Target, prolactin from Anguilla japonica: VGLGDMLERASQLSDKLHSLSTSLTNDLDTHFPPMGKILMPRPSMCHTASLQTPHDKDQALRVPESELLSLARALLLSWNDPLLLLTSEAPTLSHPQNGVIYSKTRELQDQSNSLSSGLDRLIHKIGSSSKSLSPLPFQGGDLGSDKNSRLINFYFLLSCFRRDSHKIDNFLKLLRCRAAKQDRC

Starting minibinder: DLSPEEFMKLAAKNKLRQYYRNQGRPFPPELADPRVSLETLQRALDEVAEADGGSADSEDAFWRLQ

Here is the predicted structure of the unmutated complex.
Amino acid sequence: VGLGDMLERASQLSDKLHSLSTSLTNDLDTHFPPMGKILMPRPSMCHTASLQTPHDKDQALRVPESELLSLARALLLSWNDPLLLLTSEAPTLSHPQNGVIYSKTRELQDQSNSLSSGLDRLIHKIGSSSKSLSPLPFQGGDLGSDKNSRLINFYFLLSCFRRDSHKIDNFLKLLRCRAAKQDRC
Amino acid sequence: DLSPEEFMKLAAKNKLRQYYRNQGRPFPPELADPRVSLETLQRALDEVAEADGGSADSEDAFWRLQ
Repeated sequence: VGLGDMLERASQLSDKLHSLSTSLTNDLDTHFPPMGKILMPRPSMCHTASLQTPHDKDQALRVPESELLSLARALLLSWNDPLLLLTSEAPTLSHPQNGVIYSKTRELQDQSNSLSSGLDRLIHKIGSSSKSLSPLPFQGGDLGSDKNSRLINFYFLLSCFRRDSHKIDNFLKLLRCRAAKQDRC
Repeated sequence: DLSPEEFMKLAAKNKLRQYYRNQGRPFPPELADPRVSLETLQRALDEVAEADGGSADSEDAFWRLQ
């Protein structure tokens, strides 16, 4: 299997991951005040904020392909523990649609695991290049005991993941474009 | 059941607690006060975002447009 085919499959997975996280965020948002304007525009609040990533497309295009792939992988792996937490917490959320939320959260975790495997294969194919990037530890142990705090913290964590999944998707689509040797990515 | 304002205050406090936890810093007592206003909590969120750099807002806007 060629590098281009692997990137195509990985970008399809990352696209699904971002779309699913968006759908899940929308489901949660239907049953309490929209918090996005006050709470979501603060990406510095996410546990992954300390991982330096390109600020725009021009910066991303200047990052070597292997480094951009390593960034995508490190970012995704930073979500292993939080996604496990979200999956374990979803069945008991105080939300009328917690069954749908649980189902989508499980699918999110499954898609994340599939993408993680794809990124591992991609990195193996192009070689472990310059520096290995470590995923960022998640220090939240639970969502808390209060039903409202659990719902809010679930929403915050999911919102952070949605933002990072969008970055990963954009990095992989850029890598796909560069591997196809297109004039404008 | 919490009012919309009470929900927003709880959400802001939880987000700020997460920030200070990730930074290894103690949560400021003034933000923990049950009487703290939503405006004070919103300003604290804005100050934390500014301390991490204004480029975070530019980066977020860029990726949203993709």

All structures and binding effects described here were computed rather than measured.

## Variant 1: F62H

F62H, in the binder's third helix, scored level with the starting design, which remained the baseline. Neither design could be placed reliably on the target, so there were no contacts to compare.

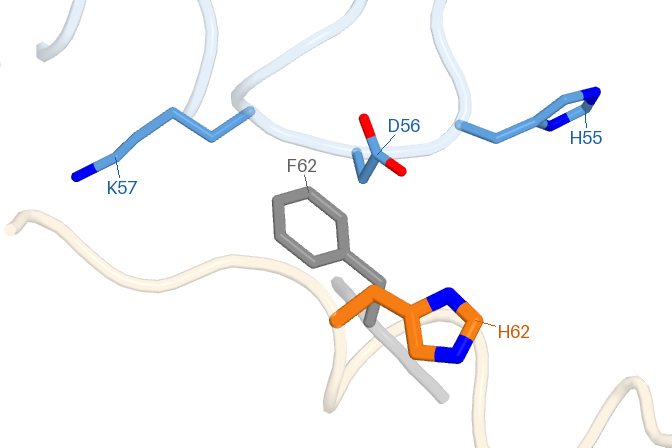
F62H, with the old side chain in gray, the new one in orange and target H55, D56 and K57 in blue. These views use one predicted model apiece and draw its polar contacts as dashes; the text goes by what most predictions agree on, which may be fewer bonds.

## Variant 2: F62Y

At the same position, F62Y was computed to be favorable and became the baseline. The binder now took a defined position, with Y62 lying against target D56 and K57 and hydrogen bonding to the K57 backbone. Tyrosine's hydroxyl probably supplied an anchor that phenylalanine lacks and that the shorter histidine might not reach.

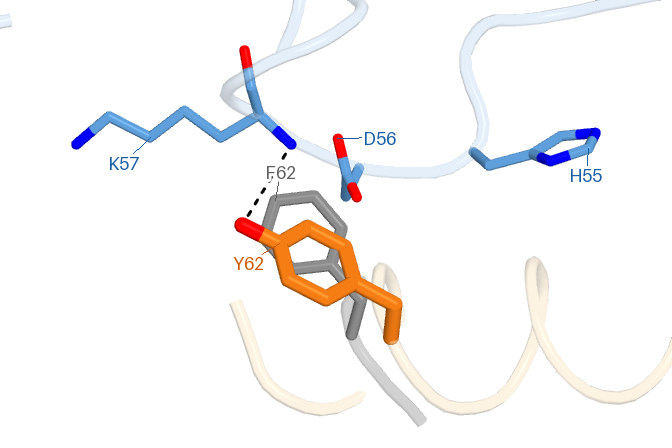
F62Y beside target H55, D56 and K57.

## Variant 3: W63F

The neighboring mutation W63F gave a poorer predicted binder and was dropped. W63 had rested against target P54, D56, A60, K167, N170 and F171, hydrogen bonding to the P54 backbone and, through its own backbone, to H166. With phenylalanine, which is smaller and lacks the indole NH, the binder's placement became uncertain.

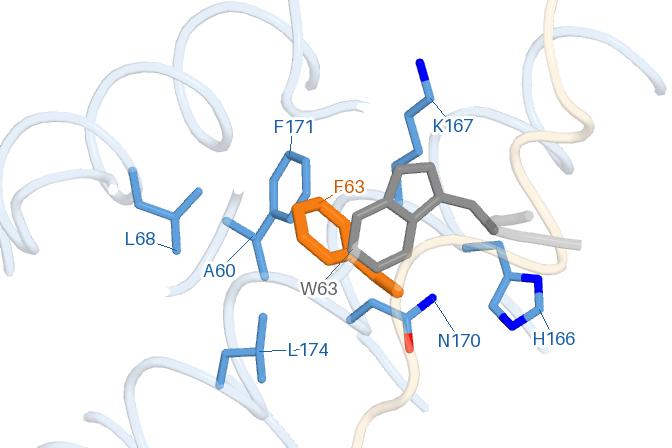
W63F overlaid on the baseline's pose, among target residues including H166, K167, N170 and F171.

## Variant 4: A56M

A56M, also in the third helix, scored below the baseline. Alanine had only grazed target P43, and with methionine no dependable complex emerged. The longer side chain may have lacked room there.

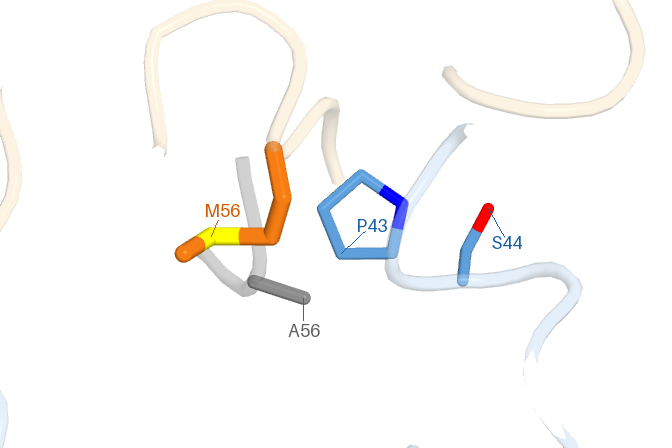
A56M superimposed on the baseline's pose near target P43 and S44.

## Variant 5: A11R

In the first helix, A11R was computed to be strongly unfavorable. A11 had sat against target L39 and I152, whereas the variant had no well-defined binding mode. A long, charged side chain was probably hard to accommodate between these hydrophobic residues, and alanine stayed.

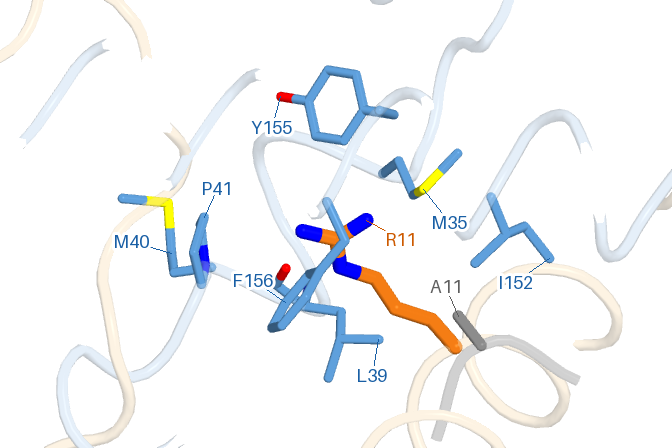
A11R overlaid on the baseline's pose, with target residues including M35, L39, I152 and F156.

## Variant 6: N14Y

N14Y, further along the first helix, left predicted binding about unchanged and was not kept. A hydrogen bond to target S149 gave way to ring contacts with N153 and F156. Elsewhere, binder Q18 reached target F156, and binder D52 formed a salt bridge with target R42. These gains may merely have offset the lost bond.

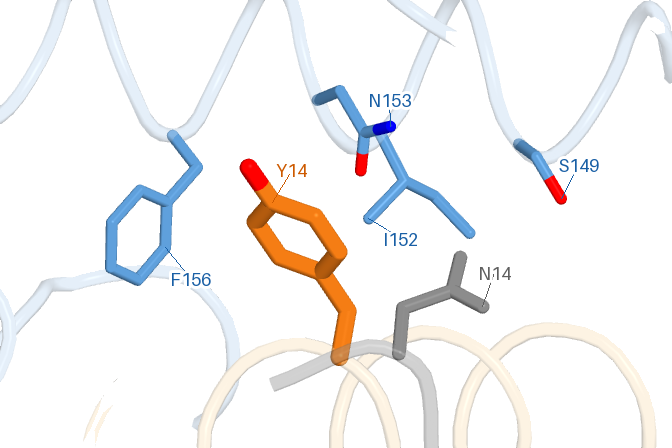
N14Y beside target S149, I152, N153 and F156.

## Variant 7: D60W

The third-helix mutation D60W made a poorer predicted binder, so aspartate was retained. D60 had contacted target P43, and with tryptophan the binder could no longer be positioned with confidence. Either the added bulk or the loss of negative charge near target R163 and K167 could have been responsible.

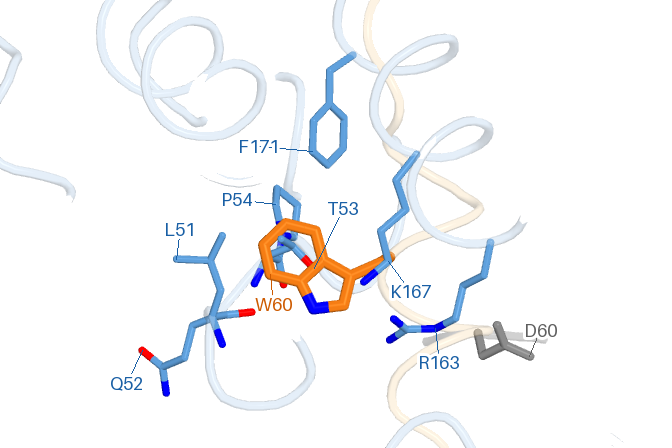
D60W placed on the baseline's pose, near target residues including T53, P54, R163 and K167.

## Variant 8: N14I

N14I scored far above the baseline and was carried forward with F62Y. In place of asparagine's hydrogen bond to target S149, isoleucine nestled against S149, I152 and N153. The third helix gained contacts too: binder D57, Y62 and W63 met target P43, K167 and K57, respectively. Since tyrosine had brought no benefit here, the likely advantage was a compact, branched hydrocarbon that fitted against target I152.

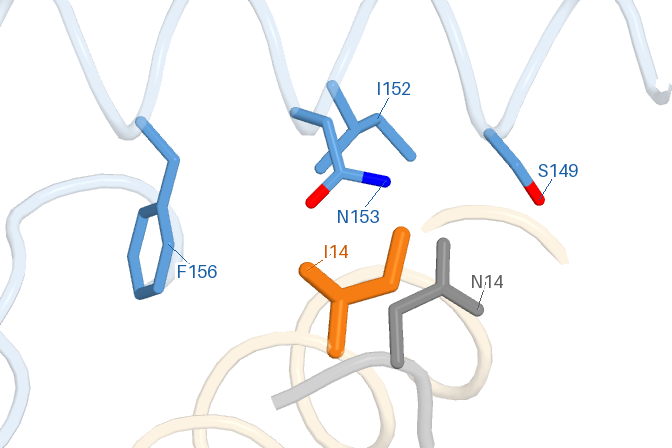
N14I with target S149, I152, N153 and F156.

## Variant 9: Q18A

One helical turn away, Q18A produced a better predicted binder and joined the baseline. Glutamine had touched target F156, while alanine contacted both M45 and F156. Binder R21 picked up target Q139, although binder A11, I14 and D57 lost their respective contacts with target I152, S149 and P43. Removing a polar amide from a hydrophobic patch plausibly outweighed those losses.

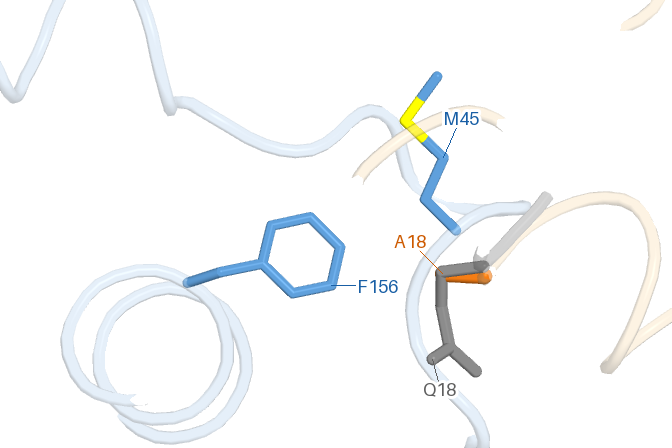
Q18A next to target M45 and F156.

## Variant 10: W63Q

W63Q was computed to be roughly neutral, and tryptophan stayed. Its contacts with target D56, K57, A60, N170 and F171 were replaced by glutamine lying against H166, while binder Y62 gained target H55 and N170. That neighbor may have compensated. Because W63F had been tried on a different baseline, the results did not rank glutamine against phenylalanine.

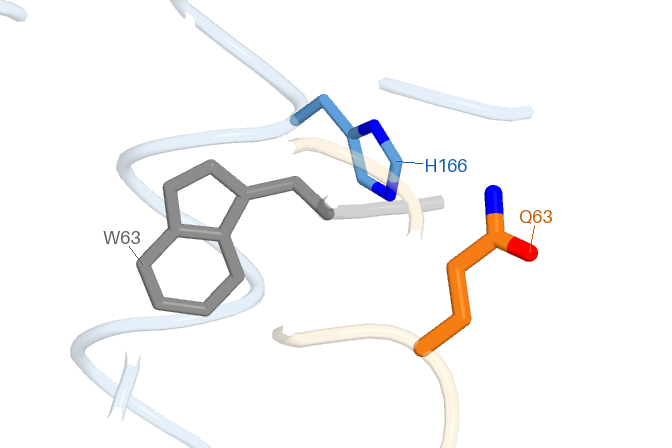
W63Q near target H166, with the previous binder overlaid on the variant's pose.

## Variant 11: Y62I

Y62I scored about even with the baseline and was not adopted. In this baseline Y62 had no persistent contact with the target, and isoleucine only brushed target H55, D56 and K167. With the tyrosine already disengaged, there was presumably little to lose.

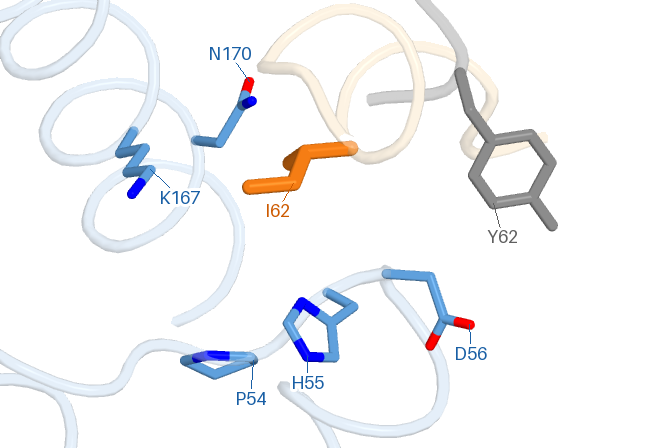
Y62I near target H55, D56 and K167, with the previous binder superimposed on the variant's pose.

## Variant 12: L65Q

Near the binder's C terminus, L65Q was computed to be favorable and entered the baseline. Neither side chain made lasting contact with the target. Elsewhere, binder E59 gained a salt bridge to target K167, binder D60 met target P43, and binder Y62 recovered its hydrogen bond to the target K57 backbone, while binder W63 lost touch with K57. A polar residue at an apparently exposed site may have helped the helix settle, but the contacts did not show how.

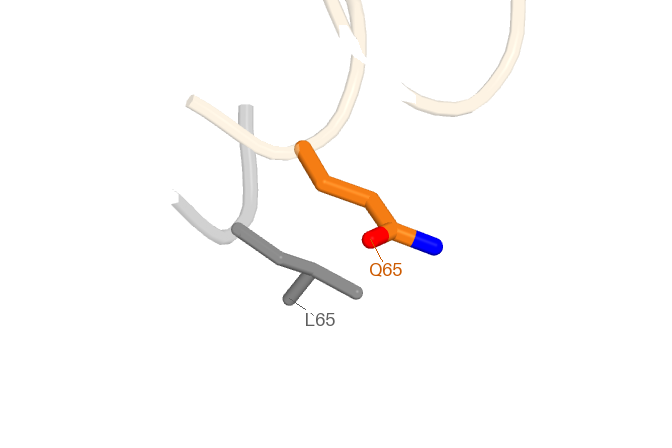
L65Q, with no target residue close enough to be drawn.

## Variant 13: A18Y

A18Y made no appreciable difference to predicted binding, so alanine remained. Tyrosine kept target M45 and F156, reached N153 and L157, and hydrogen bonded to N153. Binder I14 regained target S149, but binder K15 and R21 lost target L39 and G140, respectively. The site evidently had room for a ring, which suggested that small size alone had not explained alanine's advantage over glutamine.

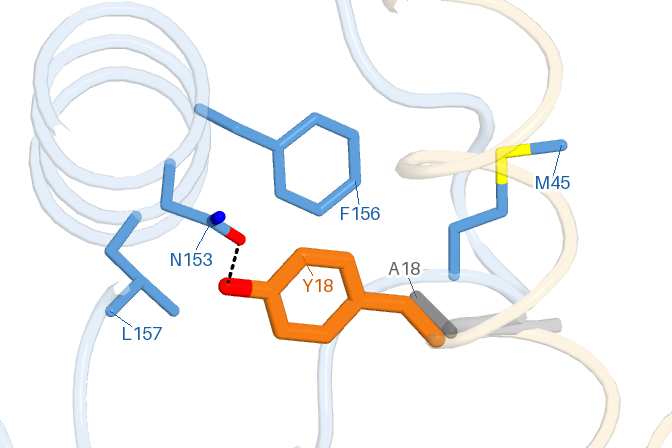
A18Y among target M45, N153, F156 and L157.

## Variant 14: R21K

R21K, in the first helix, scored on a par with the baseline and was set aside. Arginine had lain along target Q139 and G140; lysine contacted only Q139 but hydrogen bonded to its backbone. Binder M8 also lost target I38. Either long, basic side chain seemed acceptable beside this target loop.

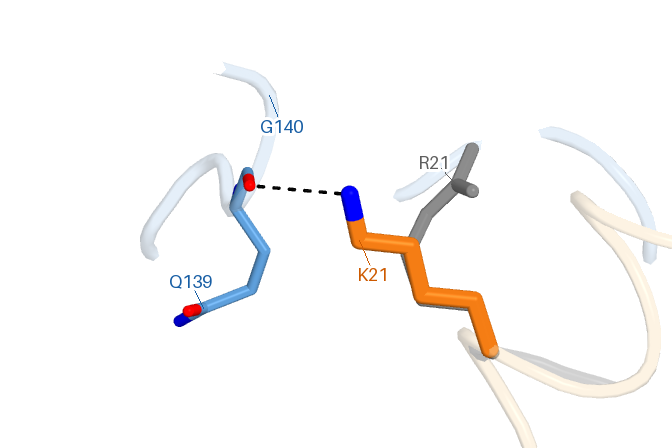
R21K beside target Q139 and G140.

## Variant 15: Y62F

The reversion Y62F was computed to be unfavorable, and tyrosine was kept. Phenylalanine still lay against target D56 and K57 but could not hydrogen bond to the K57 backbone, and binder D60 lost target P43. As only the hydroxyl had been removed, this supported the idea that its bond helped hold the third helix in place.

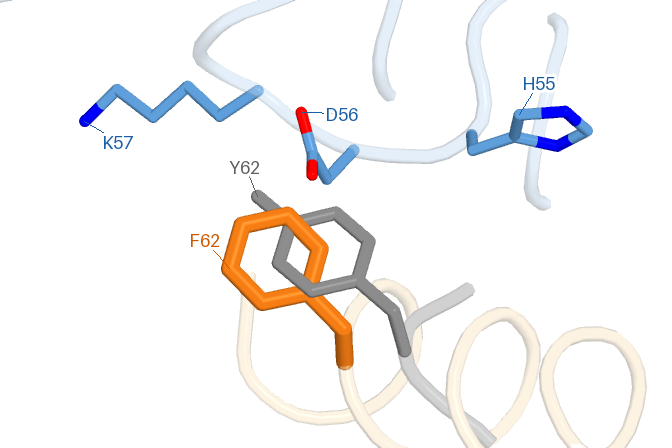
Y62F with target H55, D56 and K57.

## Variant 16: R21T

With R21T, the design was neither a better nor a poorer predicted binder, and the baseline stood. Arginine's contacts with target Q139 and G140 shrank to a glancing touch on Q139. Length and positive charge therefore appeared to matter little here.

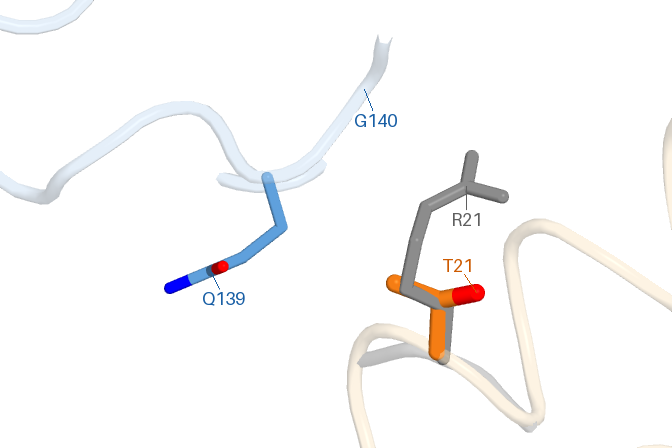
R21T near target Q139 and G140.

## Variant 17: A18F

A18F scored much like the baseline and was not carried forward. The ring added target L157 to alanine's contacts with M45 and F156, and binder I14 regained target S149. Meanwhile, binder F7 traded target L39 for I38, binder M8 lost I38, and binder K15 lost its hydrogen bond to the target M40 backbone. As with tyrosine, local gains seemed to be balanced by losses along the helix.

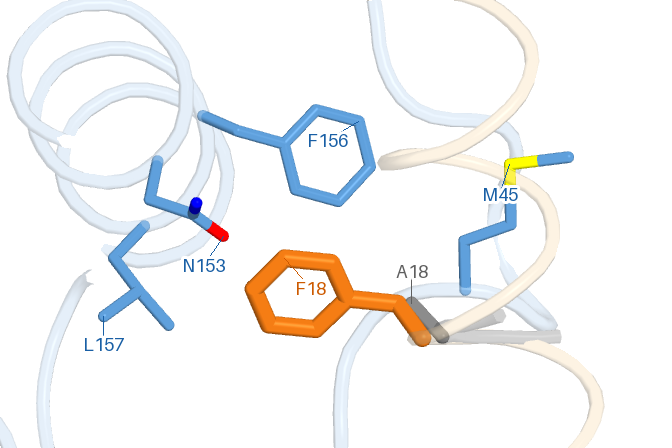
A18F among target M45, N153, F156 and L157.

## Variant 18: F7I

Early in the first helix, F7I was computed to be about neutral, and phenylalanine stayed. F7 had fitted against target F32, M35, L39 and I152, whereas isoleucine only skimmed P33 and I152. The contacts did not explain why giving up this hydrophobic packing cost so little.

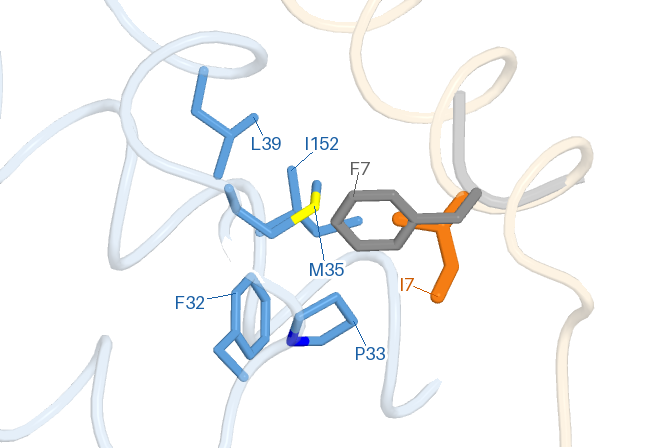
F7I with target F32, P33, M35, L39 and I152.

## What the predictions favored

The best design combined N14I, Q18A, F62Y and L65Q. It was a far better predicted binder than the start and had a confidently modelled interface.

Final sequence: DLSPEEFMKLAAKIKLRAYYRNQGRPFPPELADPRVSLETLQRALDEVAEADGGSADSEDAYWRQQ

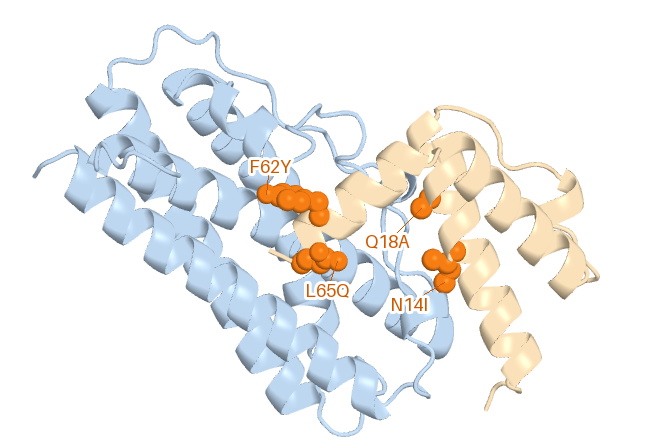
The final complex, with the target in pale blue, the binder in pale orange and the side chains changed from the start as orange spheres.

On the binder's first helix, the predictions favored compact nonpolar side chains facing target L39, M45, I152 and F156. Isoleucine at binder position 14 gave the largest gain, and alanine suited positions 11 and 18. Aromatic rings at 18 only matched alanine, while positions 7 and 21 tolerated the replacements tried. Binder K15 and N22 hydrogen bonded to the target backbone alongside this patch, but neither was varied.

On the third helix, the predictions favored tyrosine at 62 when its hydroxyl could reach the target K57 backbone. Tryptophan at 63 covered the surface around target P54, N170 and F171, although glutamine matched it on one baseline, and glutamine was preferred to leucine at 65. Acidic binder residues complemented the target's basic ones: D52 in the second helix and D57 paired with target R42, E59 with target K167, and D60 with target R163. Of these, only D60 was mutated.

The substitutions to avoid, by these predictions, were arginine at binder position 11 above all, then methionine at 56, tryptophan at 60 and phenylalanine at 62 or 63. Extra contacts from a larger side chain were not in themselves a sign of better predicted binding.